The starting design was a nanobody of 119 residues, set against a polymerase beta nucleotidyltransferase domain-containing protein from Pseudomonadota. All structures here were computed, and every shift in binding is a prediction, not a measurement.

Target sequence: MRALTITNEELAIVKQILQTHIPNLEVWAFGSRVKGNAKPYSDLDLAVITKEPLSLQTHADLVDAFSESDLPWKVDIVDWALLTENFKHVVQSQYMVVQSRK

Starting nanobody: QVQLQESGGGLVQAGGSLRLSCAASGSFSIIYMFGWYRQAPGKLRELVAAIFYSGLKYYADSVKGRFTISRDNAKNTVYLQMNSLKAEDTAVYYCNAITLYGGDGSEYWGQGTQVTVSS

Co-folded model of the target and the binder:
């Protein structure tokens, strides 16, 4: 089991923003905060598991919501539908589900 | 509608350095993701490094600490700085990009540039 290296309070903020803007989509965390090699200010990397790319407005709203939050680090959002198969394999090798699909 | 043009390949001694460039031109709103792949004779093509428009970077374990990917958004160009080169880095290196145009994503590949590391 992979442990996401953020506090419970920080995770609650992340989940609230995701529920507000993309409540029906599955979201995975990946990268250094899943691998256990994150530095204190490392980004949190999220993959939104889409079949079609997010609208530009939805993507911008997510970026703005995370930017305006109390989180102490940047949140990077990648869109699954836009990833190459090779990069999908990178994400799939080591991830944690942050939000399940409804 | 999109062309990727690599440059910077060549012959170098082990321990040396090369810098690859790949410029994108054509019809797109943004380059969502650049990638560098490589393929040695008789081997499968492998992802070496990637960089997103957000600045997120990825490196394969085999090149971490030796290779650095970067991009220049004004020039729509991605770079791969390759240091401490080894014989096993010998391959054709390919630039890859995912572009967005009107909300649609499309994948494009460059023609490849040969990197040869002599011992």
């Amino acid at each position: 089991m992979r442990a996401l290296t953020i506090t419970n309070e920080e995770l609650a903020i992340v989940k609230q923003i995701l529920q507000t803007h993309i409540p029906n989509l599955e979201v995975w965390a990946f990268g250094s905060r899943v691998k256990g090699n994150a530095k204190p200010y490392s980004d949190l990397d999220l993959a939104v598991i889409t079949k079609e790319p997010l609208s530009l407005q939805t993507h911008a709203d997510l970026v703005d919501a995370f930017s305006e939050s109390d989180l102490p680090w940047k949140v990077d959002i990648v869109d699954w539908a836009l990833l190459t198969e090779n990069f999908k394999h990178v994400v799939q090798s080591q991830y944690m589900v942050v939000q399940s699909r409804k | 509608q999109v062309q990727l043009q690599e440059s910077g390949g060549g012959l170098v001694q082990a321990g040396g350095s090369l810098r690859l460039s790949c410029a994108a031109s054509g019809s797109f709103s943004i380059i969502y993701m650049f990638g560098w792949y490589r393929q040695a004779p008789g081997k499968l093509r492998e992802l070496v490094a990637a960089i997103f428009y957000s600045g997120l970077k990825y490196y394969a374990d085999s090149v971490k600490g030796r290779f650095t990917i970067s991009r220049d958004n004004a020039k729509n160009t991605v770079y791969l700085q390759m240091n401490s080169l080894k014989a096993e880095d010998t391959a054709v290196y390919y630039c890859n990009a995912i572009t967005l145009y009107g909300g649609d994503g499309s994948e494009y590949w460059g023609q490849g540039t040969q990197v040869t590391v002599s011992s």

With each chain numbered sequentially, the nanobody sat mainly on the target's stretch from V78 to V90. In CDR1, Y32 hydrogen bonded to the target's D79 backbone, and M33 lay against T84 and F87. The CDR2 aromatics F52 and Y58 flanked the target's F87, while I98 and L100 of CDR3 met T84 and L82. From the framework, Y37 hydrogen bonded to the target's T84, L47 rested on N86 and F87, and K64 sat near the like-charged K35.

This design was the initial baseline, the best so far, on which a script made mutations and against which variants were judged. Below, mutated positions are the nanobody's, and the residues they touch are the target's.

S54W/Y58W enlarged two CDR2 residues: S54, which grazed K74 and D76, and Y58, which lay on F87 and V90. Predicted affinity held, and the baseline stayed. W54 reached H59, I77 and V78 and hydrogen bonded to D76, while W58 kept the tyrosine's partners. Tryptophan apparently fit at both sites, though the added contacts brought no clear gain.

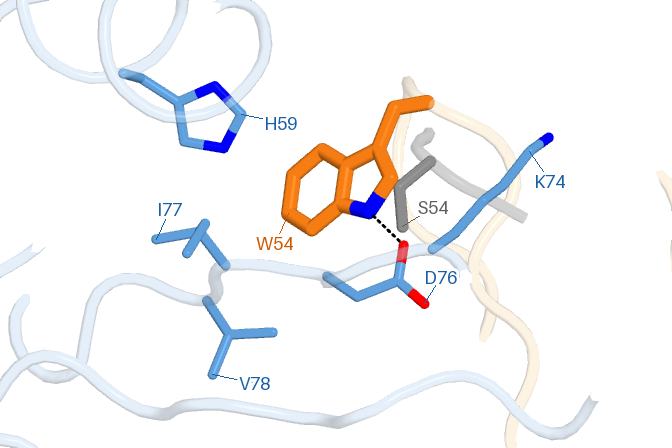
S54W near the target's H59, D76, I77 and V78, with the old side chain gray, the new one orange and target residues blue. These views use one predicted model apiece and draw its polar contacts as dashes; some don't hold up in repeat predictions, and the text doesn't count them.

Y53I/S54T changed the lightly engaged S54 and its neighbor Y53, which had no steady partner. Against the baseline, the pair conferred greatly diminished predicted binding. The model could no longer place the nanobody confidently, a loss the old contacts do not explain.

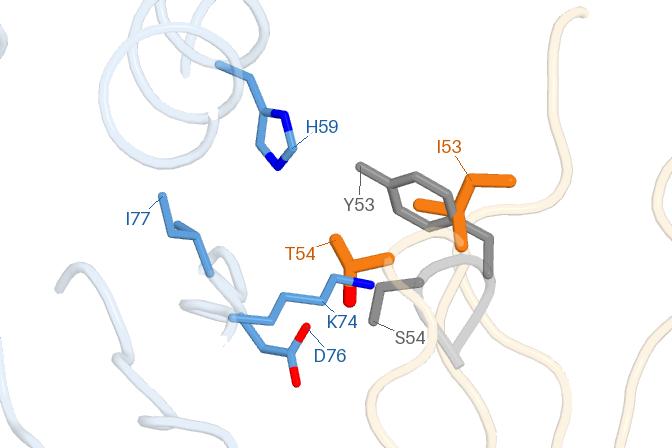
Y53I and S54T near the target's H59, K74, D76 and I77.

Y32G/N96H/G103S removed the ring of Y32, which bonded to D79 and leaned on L82, and altered two CDR3 residues that skimmed T84 and P53, respectively. Modelled binding worsened sharply, with no reliable pose. Glycine cannot replace a tyrosine's packing or hydroxyl, a plausible cause, although the other mutations may have contributed.

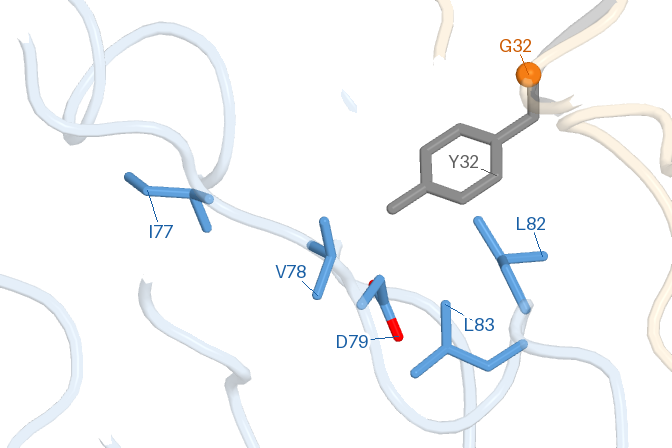
Y32G, laid onto the baseline pose, near the target's D79 and L82.

Y32G/Y58F paired the same truncation with removal of the hydroxyl from Y58, the ring on F87 and V90. As a result, predicted affinity fell steeply, and the placement was again uncertain. Since phenylalanine keeps the ring, Y32G seemed the likelier culprit.

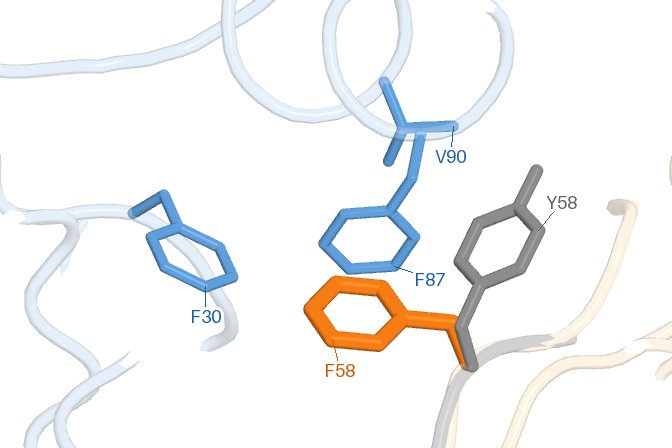
Y58F, laid onto the baseline pose, near the target's F30, F87 and V90.

Y32D/F52Y put an acid in place of the tyrosine at D79 and added a hydroxyl to F52, which nestled among V78, L83 and F87. This variant showed far weaker computed binding than the baseline and found no convincing pose. Aspartate might be repelled by D79, and a hydroxyl might be costly to bury among greasy side chains.

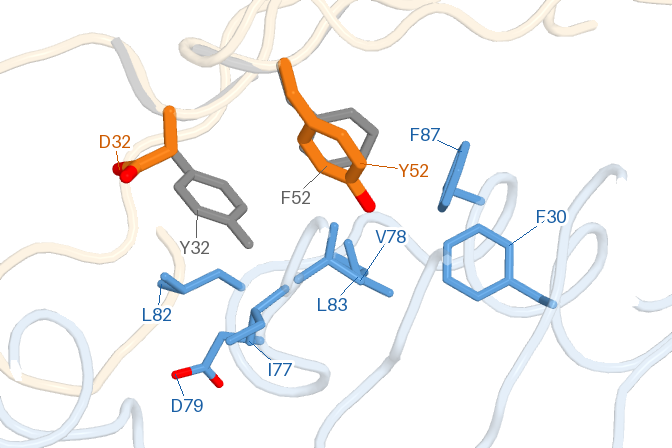
Y32D and F52Y, laid onto the baseline pose, near the target's V78, D79, L83 and F87.

M33F/L56M exchanged hydrophobic residues at M33, which lay on T84 and F87, and at L56 in CDR2, which only brushed F30, D45, D76 and V78. Predicted binding held about level, so neither mutation was kept. F33 retained the methionine's partners, and M56 settled against F30, D45 and D76. Both sites seemed to have room for a different nonpolar shape.

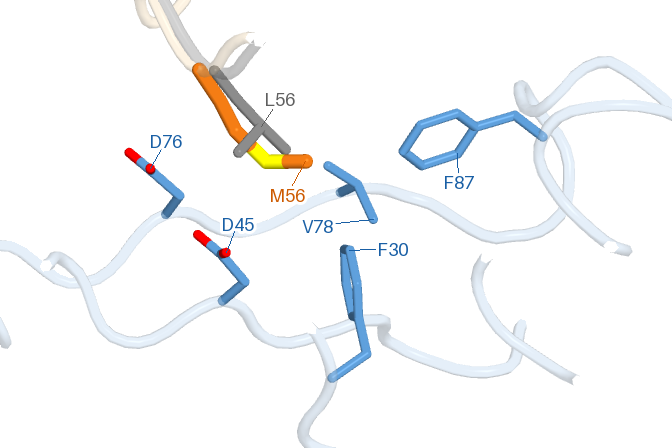
L56M near the target's F30, D45, D76 and V78.

Y53L/L56H/L100W changed the unengaged Y53, the loosely seated L56, and L100, which rested on L82. Together they cut predicted affinity heavily, leaving no trustworthy pose. Tryptophan may have been too bulky beside L82, or histidine too polar beside F30 and V78.

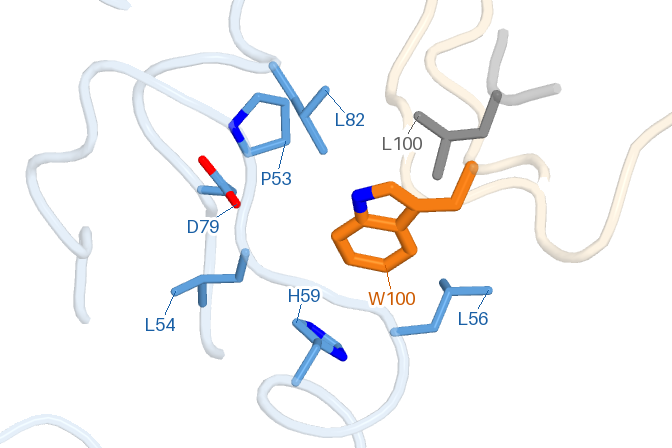
L100W near the target's P53, L54, D79 and L82.

I98L/G103T altered CDR3 at I98, which pressed on T84, and G103, which grazed P53. Compared with the baseline, modelled binding was much diminished, and the nanobody had no dependable position. Leucine branches farther from the backbone than isoleucine, and threonine restricts a loop more than glycine, so either could have upset CDR3's shape.

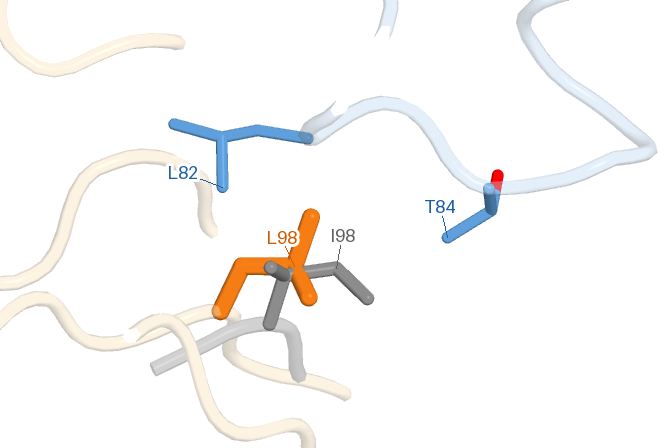
I98L near the target's L82 and T84.

L100Y/G103A put a ring in place of the leucine on L82 and a methyl group on the glycine near P53. Predicted binding worsened greatly, without a credible pose. Crowding at L82 or lost loop flexibility could account for it.

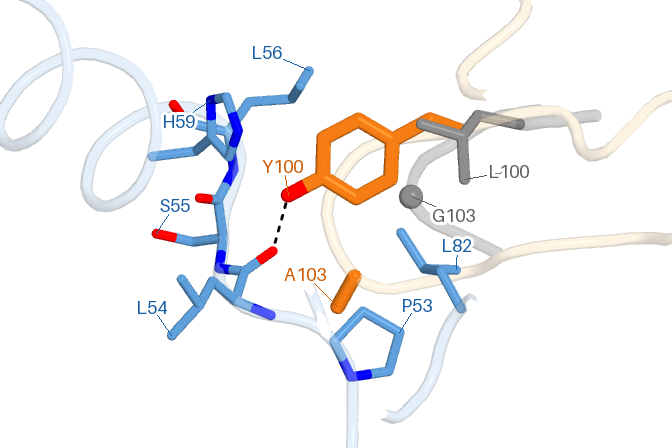
L100Y and G103A near the target's P53, L54 and L82.

Y32Q/L56S introduced polar residues for the tyrosine at D79 and L82 and for the leucine near F30 and V78. Computed affinity dropped a long way, and no clear pose emerged. Glutamine can hydrogen bond, but both mutations gave up nonpolar surface, which this site probably needs.

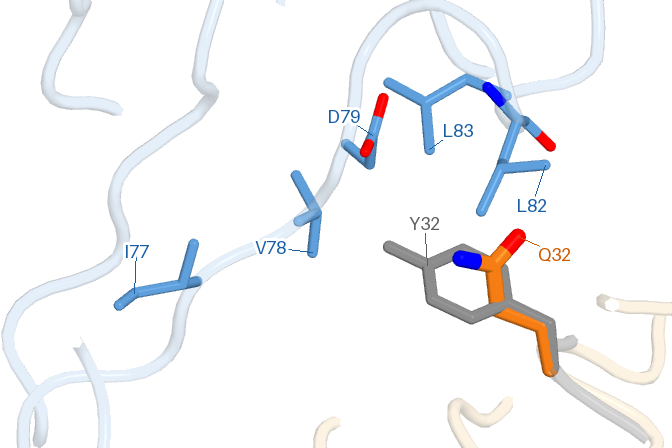
Y32Q, laid onto the baseline pose, near the target's D79 and L82.

Y58D/L100F replaced the ring on F87 and V90 with an acid, and the leucine on L82 with a ring. Next to the baseline, the pair conferred much poorer predicted binding, with the placement unresolved. A charge against that hydrophobic patch was likely unfavorable, and phenylalanine may also have crowded L82.

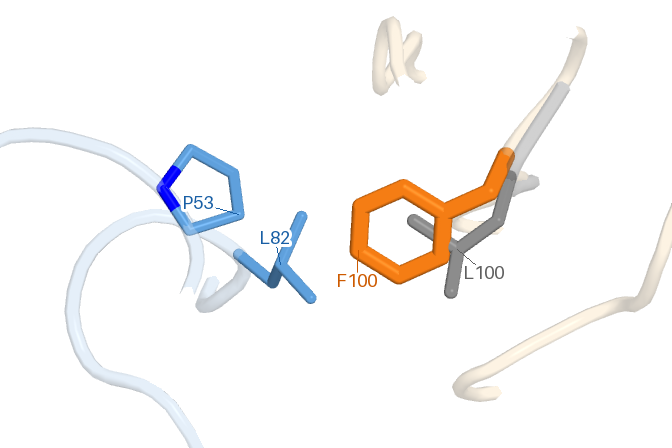
L100F, laid onto the baseline pose, near the target's P53 and L82.

Y32R/Y53F/G105L changed the tyrosine bonded to D79, the partnerless Y53, and CDR3's G105, which skimmed L82. Modelled binding deteriorated badly, and the pose was uncertain. Arginine might seem a match for D79, but the original bond was to the backbone, so charge need not substitute for the tyrosine's fit. The other mutations could share the blame.

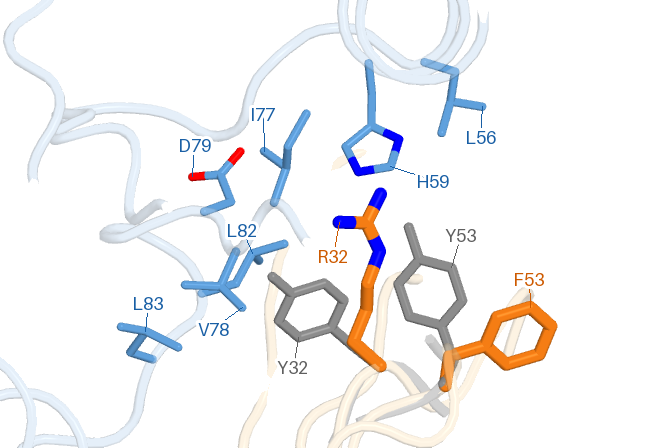
Y32R and Y53F, laid onto the baseline pose, near the target's H59, D79 and L82.

S54T/L56F/G105S changed three lightly engaged residues: S54 by K74 and D76, L56 by F30, D45, D76 and V78, and G105 by L82. Predicted affinity rose greatly, and this variant became the baseline. F56 sat firmly against the residues that leucine had only brushed, whereas T54 just grazed H59 and S105 still skimmed L82. A broad ring filling a loose spot is the most plausible explanation, though L56F was not tested alone.

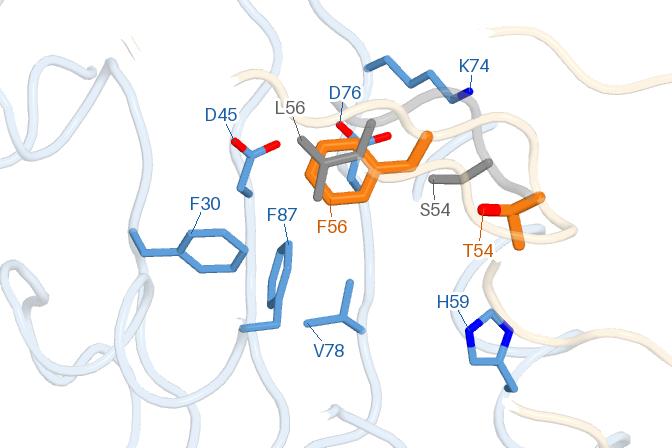
S54T and L56F near the target's F30, D45, H59, D76 and V78.

F52L/I98V shrank the ring among V78, L83 and F87 and the isoleucine on T84. Judged against the new baseline, predicted binding was greatly diminished. L52 kept only V78, V98 barely reached L82 and T84, and the nanobody's M33 traded T84 for L83. Leucine was probably too small to span the hydrophobic cluster.

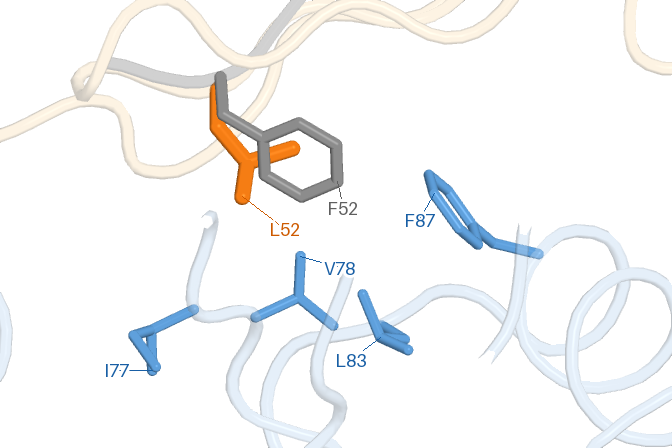
F52L near the target's V78, L83 and F87.

I31V/I98V shortened the same isoleucine on T84, along with I31 in CDR1, which had no steady partner. Predicted binding improved, and both mutations joined the baseline. V31 stayed out of steady contact and V98 touched L82 and T84 only lightly, but the nanobody's M33 gained L83 while keeping T84. That repacking may explain the gain, and the result points to F52L as the main problem in the previous variant.

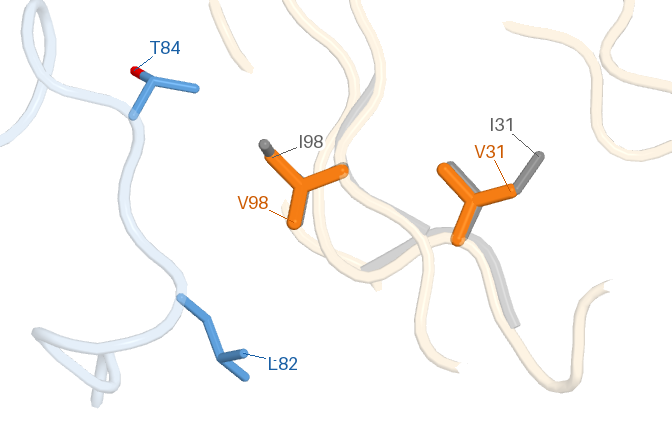
I31V and I98V with the target's L82 and T84.

Y32W/Y53H/L100E replaced the tyrosine at D79 and L82, the leucine on L82, and Y53, which by now hydrogen bonded to H59. Computed affinity decreased sharply, with no confident placement, and the baseline stood. The variant probably disturbed both hydrogen bonds while putting a charge beside a nonpolar residue.

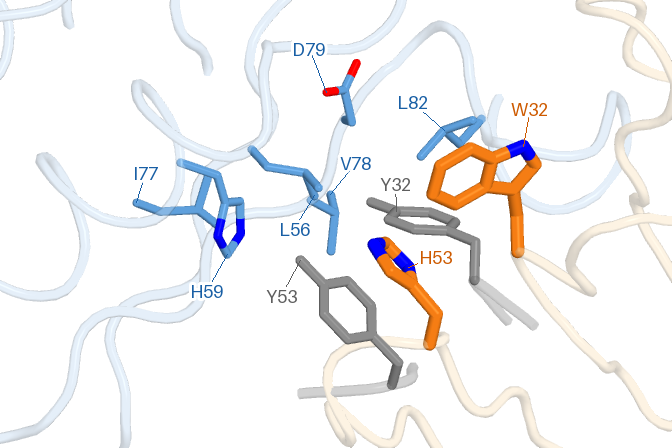
Y32W and Y53H near the target's H59, D79 and L82.

The best design overall carried I31V/S54T/L56F/I98V/G105S. It had a confidently modelled interface and far better predicted binding than the start.

Final nanobody: QVQLQESGGGLVQAGGSLRLSCAASGSFSIVYMFGWYRQAPGKLRELVAAIFYTGFKYYADSVKGRFTISRDNAKNTVYLQMNSLKAEDTAVYYCNAVTLYGGDSSEYWGQGTQVTVSS

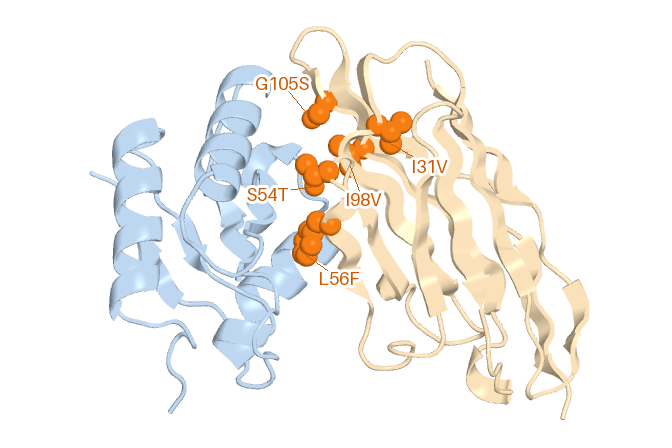
The final complex, with the target pale blue, the nanobody pale orange and side chains that differ from the start as orange spheres.

For this target, the predictions favor aromatic and other nonpolar side chains over its hydrophobic surface. In the binder, that means phenylalanine at 52 to span the target's V78, L83 and F87, and phenylalanine at 56 to cover F30, D45, D76 and V78. Position 58 suits tyrosine or tryptophan against F87 and V90, and 33 suits methionine or phenylalanine against T84 and F87. Leucines at 47 and 100 complete the packing on F87 and L82, and valine is enough at 98. Tyrosines at 32, 37 and 53 supply hydrogen bonds to the target's D79 backbone, T84 and H59.

The predictions argue against replacing the binder's Y32, shrinking F52, putting rings or an acid at 100, making 56 or 58 small and polar, and giving up the glycine at 103. Those mutations always came with others, so each warning is an inference. The favored approach is to keep the well-seated residues and fill the loose space beside them.